Engineer: The target is the PLAT domain of mouse arachidonate 12-lipoxygenase, 12R-type: ATYKVKVATGTDFFSGTLDSISLTIVGTQGESHKQRLNHFGRDFATGAVDDYTVQCQQDLGELIIIRLHKEPHSFLAKDPWYCNYVQICAPDCRVYHFPAYQWMDGYETLALREATGK

The starting design is an 87-residue minibinder: GLSEEEVFLKVRLLMKKIYLGLKRYGAESATPSERREIEETLELVKESGDEELYRLFKEFGEVVLPSDVDMRRVEEYLLRIMKRRDQ

How does it sit?

Analyst: All structures and shifts in binding here are computed, with no measurement to confirm them. The binder rests mainly against target loops. Its first helix meets target Phe13, Phe14, Leu76, Asp79, Pro80 and the strand residue Trp103, among others. Its fourth helix also touches target Phe13 and Phe14.

Engineer: What do the binder changes Arg12Asn, Lys16Phe and Tyr19His do?

Analyst: All lie in the first helix. Binder Arg12 and Lys16 form salt bridges with target Asp79, while Tyr19 leans on target Phe13 and Phe14. Predicted binding is far weaker. No reliable placement emerges, possibly because both salt bridges are lost.

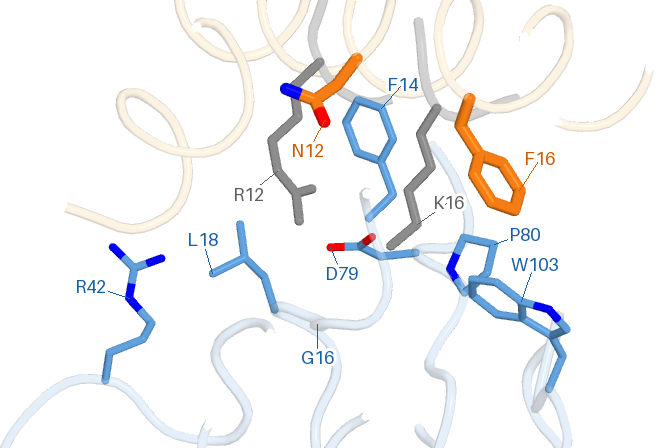
Lys16Phe and Arg12Asn near target Phe14 and Asp79, with old side chains gray, new ones orange and target residues blue. Dashes in these pictures mark polar contacts in a single prediction; the text follows the consensus of the predictions, so the two can differ.

Engineer: And Lys16Glu with Tyr19Phe?

Analyst: Binder Lys16 also hydrogen-bonds to the backbone of target Phe14, Gly16 and Pro80, beside Tyr19's aromatic contacts. The calculation strongly disfavors the pair. The binder's position becomes uncertain; glutamate cannot donate those bonds and probably repels target Asp79.

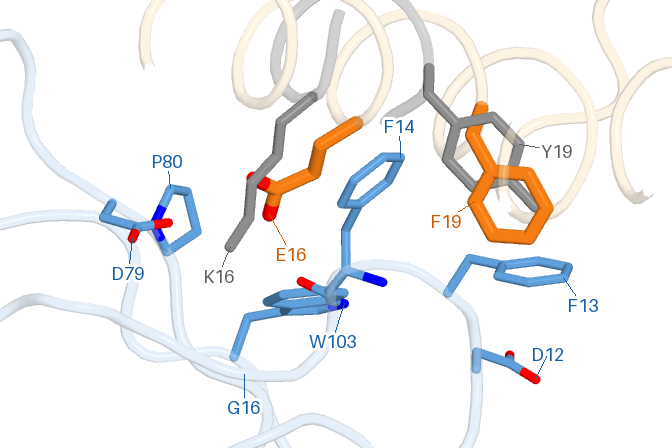
Lys16Glu and Tyr19Phe beside target Phe13, Phe14 and Asp79.

Engineer: What about Leu9Tyr and Leu20Ala?

Analyst: In the binder's first helix, Leu9 touches target Leu76, and Leu20 touches target Pro80 and Trp103. The modelled interface deteriorates. Tyr9 adds target Leu18 and binder Leu78 gains target Phe13, but Ala20 loses its partners, which may outweigh those gains.

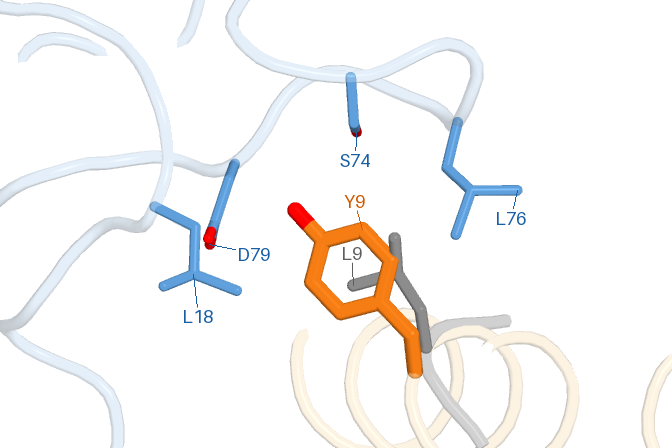
Leu9Tyr with target Leu18 and Leu76.

Engineer: Suppose the round combines Leu13Asn, Leu20Asn and Lys83Arg.

Analyst: Binder Leu13 lies against target Ala77 and Asp79, Leu20 covers target Pro80 and Trp103, and Lys83 has no lasting partner. This is predicted to be very harmful. No dependable arrangement results, perhaps because small polar amides replace hydrophobic packing poorly.

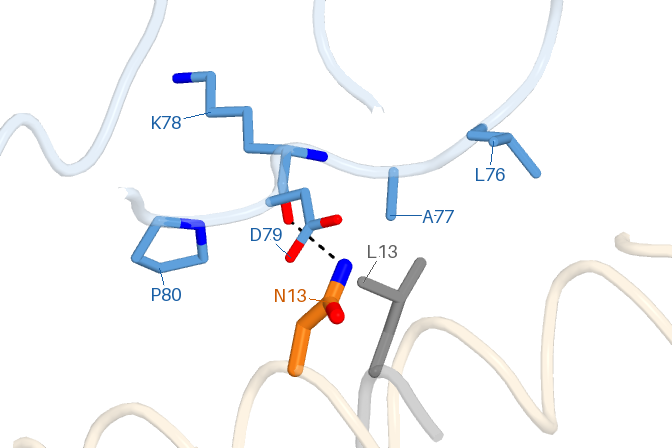
Leu13Asn near target Ala77 and Asp79.

Engineer: How do Lys16Arg and Arg24Gly fare?

Analyst: Binder Lys16 bonds to the target backbone and Asp79; Arg24 rests on target Trp103 and pairs with target Asp105. The changes are predicted to destabilize the complex greatly, leaving no trustworthy placement. Arginine keeps the charge but may not fit lysine's site, and glycine may loosen the helix.

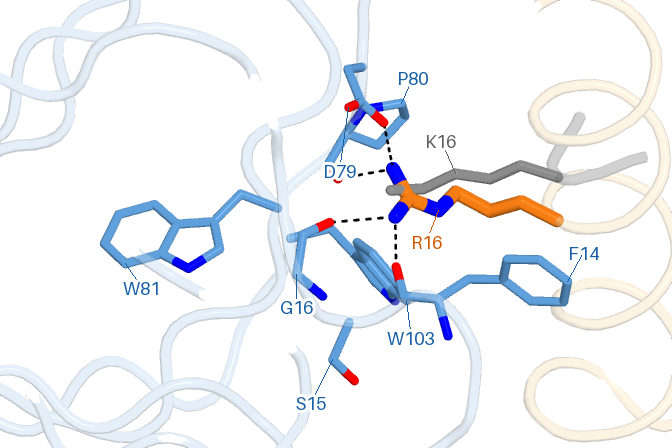
Lys16Arg among target Phe14, Gly16, Asp79 and Pro80.

Engineer: What happens with Arg12Lys, Glu75Thr and Gln87Glu?

Analyst: Binder Arg12 touches target Leu18 and Asp79, near the like-charged target Arg42. Glu75 meets target Phe13, and the terminal Gln87 is free. Predicted binding is about unchanged, so the parent remains the starting design. Lys12 keeps only the unfavorable charge proximity, Thr75 retains its contact, and Glu87 pairs with target Arg42. Gains and losses may cancel.

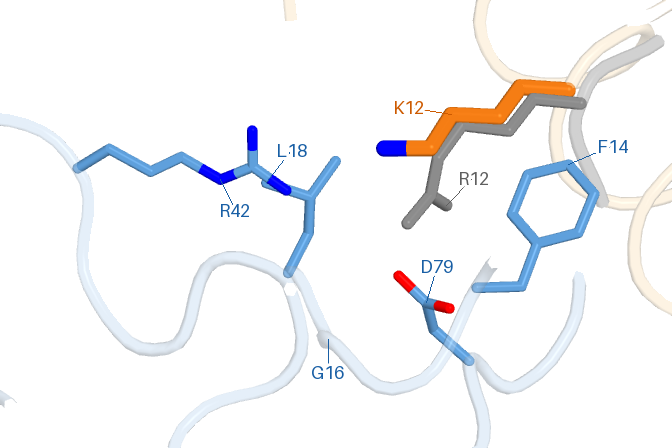
Arg12Lys near target Leu18, Arg42 and Asp79.

Engineer: And Lys16Val with Tyr19Val?

Analyst: Both original binder residues touch target Phe14, with Lys16 adding its polar bonds. Predicted binding is much weaker. The model cannot place the binder reliably; valine is short, suits helices poorly and offers no side-chain hydrogen bonds, any of which could matter.

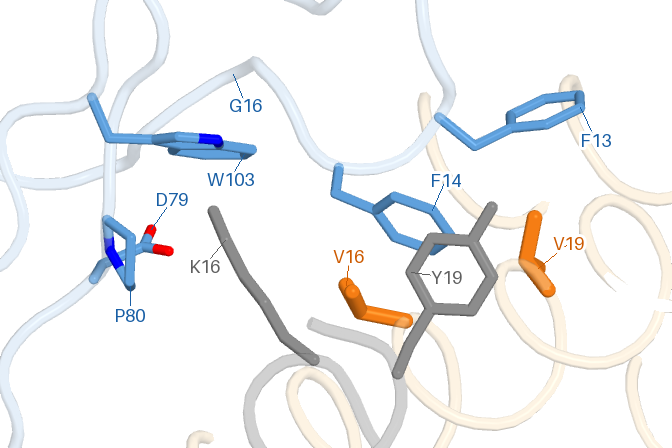
Lys16Val and Tyr19Val beside target Phe13, Phe14 and Pro80.

Engineer: What of Arg12Gln and Lys16Phe?

Analyst: These replace both binder partners of target Asp79. The combination is heavily disfavored by the calculation, with no credible bound arrangement. Keeping binder Tyr19 apparently cannot make up for losing the two charged side chains.

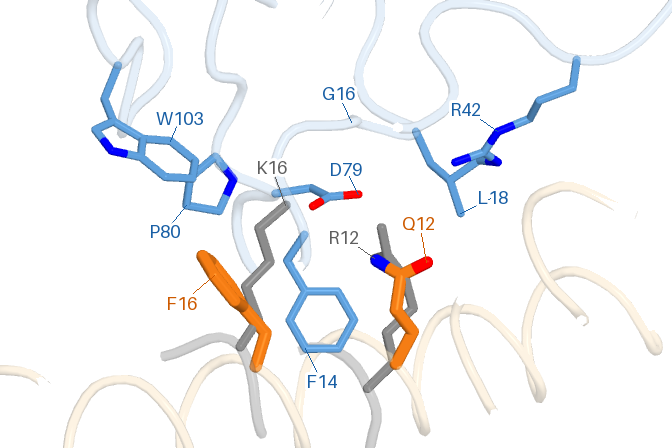
Lys16Phe and Arg12Gln near target Phe14, Leu18 and Asp79.

Engineer: How about Leu78Ala and Asp86Ser?

Analyst: In the binder's fourth helix, Leu78 touches target Phe14, while Asp86 has no stable contact. The modelled interface improves, and this becomes the parent. Ala78 meets both target Phe13 and Phe14; Ser86 stays free. A smaller side chain may let the rings settle closer, though either change could contribute.

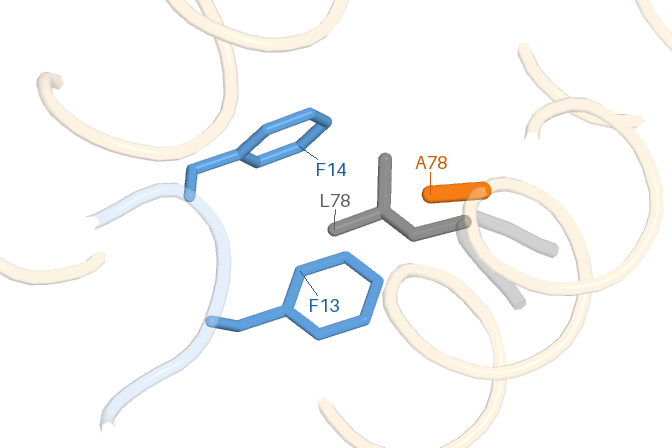
Leu78Ala with target Phe13 and Phe14.

Engineer: On that parent, what do Lys10Asn and Arg24Phe do?

Analyst: Binder Lys10 grazes target Leu76, and Arg24 engages target Trp103 and Asp105. The pair is predicted to be harmful. Asn10 still grazes, Phe24 keeps the tryptophan contact without the salt bridge, and binder Leu13 loses target Ala77. The rigid ring may shift the helix, but the cause is not isolated.

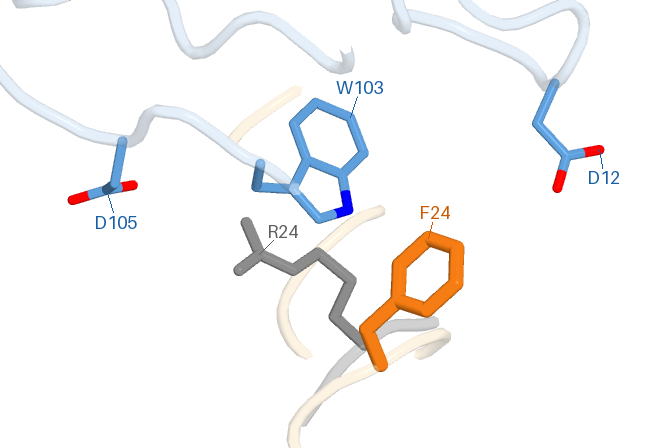
Arg24Phe beside target Trp103 and Asp105.

Engineer: What follows from Arg12Tyr, Ala27Gln and Met82Gln?

Analyst: Binder Arg12 contacts target Leu18 and Asp79, Ala27 sits free in a loop, and Met82 touches target Phe14. Predicted binding is stronger, and all three carry forward. Tyr12 lies against target Phe14, while Gln82 touches target Phe13 and Phe14 and hydrogen-bonds to the latter's backbone. Gln27 remains free. Binder Ile81 gains target Phe14, and binder Arg85 reaches target Leu18, near target Arg42. Enclosing that phenylalanine more fully plausibly repays the lost salt bridge.

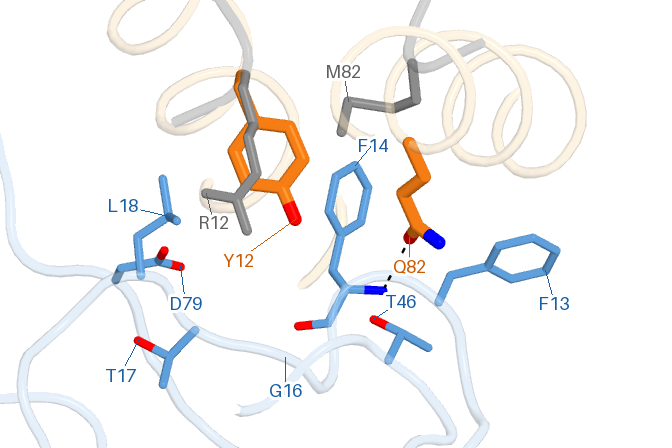
Arg12Tyr and Met82Gln around target Phe13, Phe14 and Leu18.

Engineer: And Ser33Glu with Leu44Ala?

Analyst: Both sit in the binder's second helix, without persistent target contacts. They are predicted to be harmless but bring no gain, so the parent stays. Neither replacement engages the target, which probably explains it.

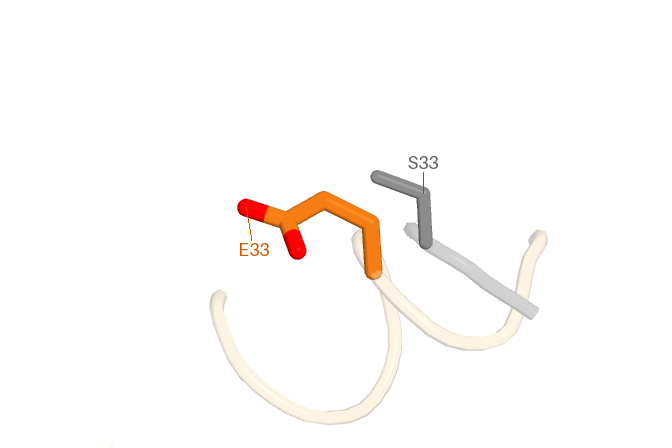
Ser33Glu, with no target residue near enough to draw.

Engineer: What about Leu79Ile and Arg85Met?

Analyst: Binder Leu79 touches target Phe13. Arg85 meets target Leu18 and Arg42, making a backbone hydrogen bond to the latter despite their like charges. The calculation favors the pair, which joins the parent. Ile79 keeps its contact, while Met85 only brushes its neighbors. Relief of charge repulsion is a reasonable inference, though isoleucine may contribute.

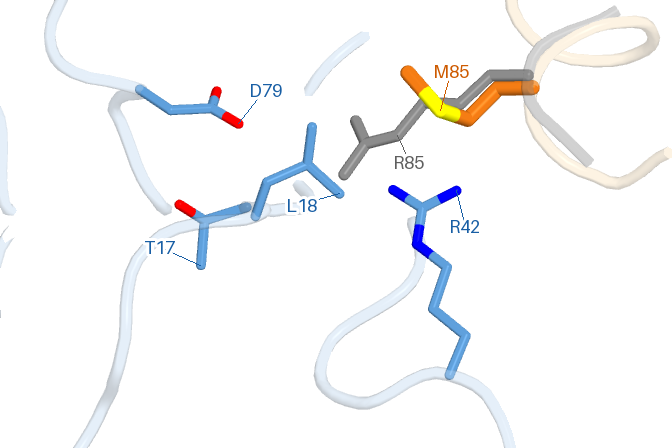
Arg85Met near target Leu18 and Arg42.

Engineer: How do Leu20Phe and Ile81Leu compare?

Analyst: Binder Leu20 rests on target Pro80 and Trp103, and Ile81 on target Phe14. The modelled interface deteriorates sharply. Both replacements keep those partners, and binder Tyr12 gains target Leu18 and Asp79, but binder Gln82 stops packing against target Phe14. These contacts hardly explain so large a drop; poor shape matching is possible.

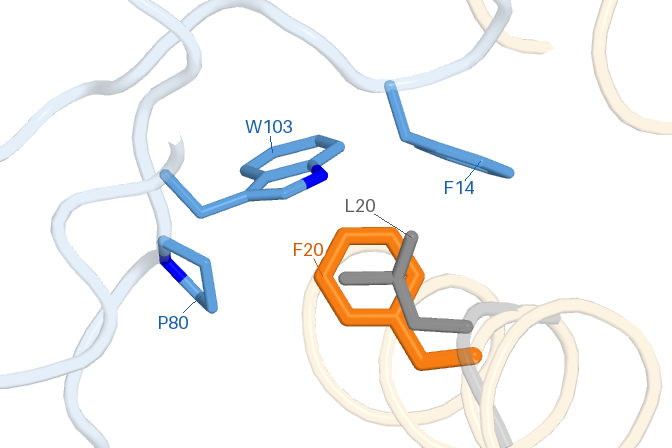
Leu20Phe beside target Pro80 and Trp103.

Engineer: And Arg24Asn with Ile79Ala?

Analyst: Binder Arg24 contacts target Trp103 and Asp105, and Ile79 contacts target Phe13. Predicted binding holds about level, and the parent is retained. Both shorter residues merely skim their aromatic partners and the salt bridge disappears, suggesting that these interactions are dispensable here.

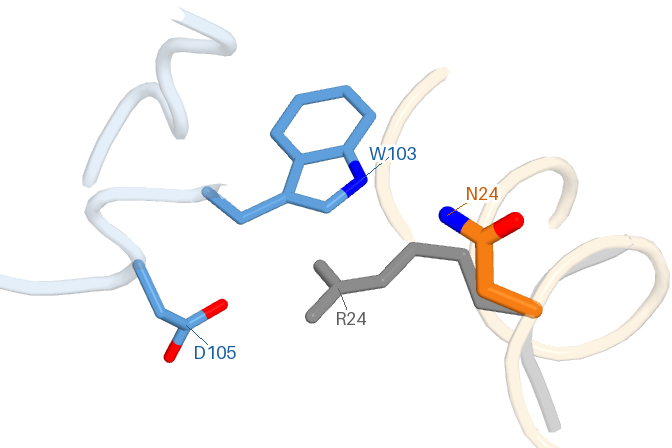
Arg24Asn with target Trp103 and Asp105.

Engineer: What do Tyr12Arg and Lys23Arg give?

Analyst: Binder Tyr12 leans on target Phe14, and Lys23 grazes target Asp12. The pair is predicted to destabilize the complex. Arg12 regains target Leu18 and Asp79 but sits near target Arg42, Arg23 has no steady partner, and binder Gln82 loses its backbone bond to target Phe14. Repulsion and a looser hold on that phenylalanine may be responsible.

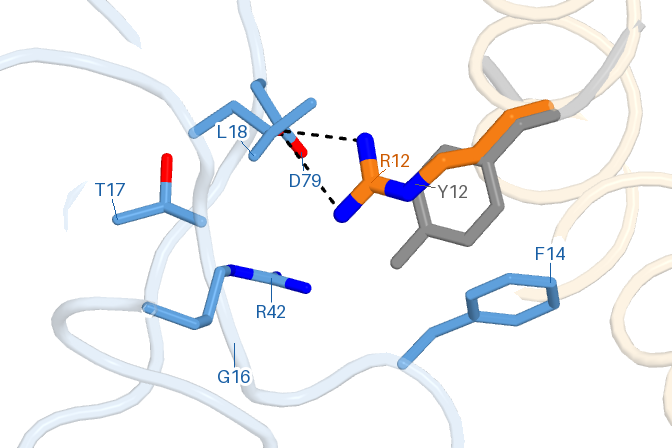
Tyr12Arg near target Phe14, Arg42 and Asp79.

Engineer: Which design comes out best overall?

Analyst: The one carrying Arg12Tyr, Ala27Gln, Leu78Ala, Leu79Ile, Met82Gln, Arg85Met and Asp86Ser: GLSEEEVFLKVYLLMKKIYLGLKRYGQESATPSERREIEETLELVKESGDEELYRLFKEFGEVVLPSDVDMRRVEEYAIRIQKRMSQ

Its predicted binding is far stronger than the starting design's, and its interface is modelled with confidence.

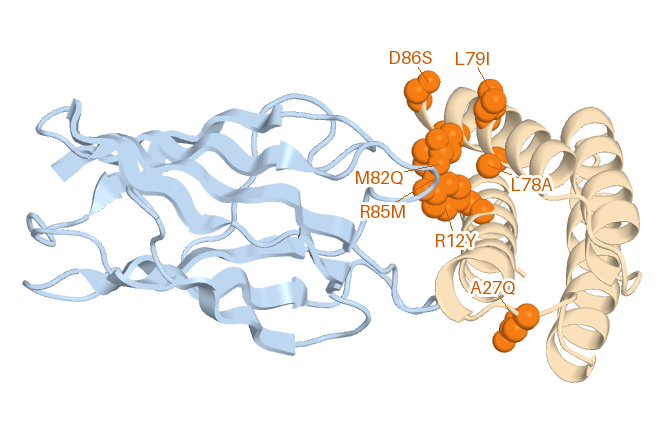
The final complex, with the target pale blue, the binder pale orange and changed side chains as orange spheres.

Engineer: What does this target want from a binder?

Analyst: The predictions favor surrounding target Phe13 and Phe14 with aromatic binder residues at 12 and 19, a small one at 78, isoleucine at 81 and a hydrogen-bonding glutamine at 82. They favor binder Lys16 for the target backbone and Asp79, with leucines at 9, 13 and 20 covering target Leu76, Ala77, Pro80 and Trp103. Binder positions 24 and 79 appear to tolerate some smaller residues.

They disfavor replacing binder Lys16, making Leu20 smaller, larger or polar, and probably placing positive charge near target Arg42. Since every round combines changes, each single-position preference remains an inference.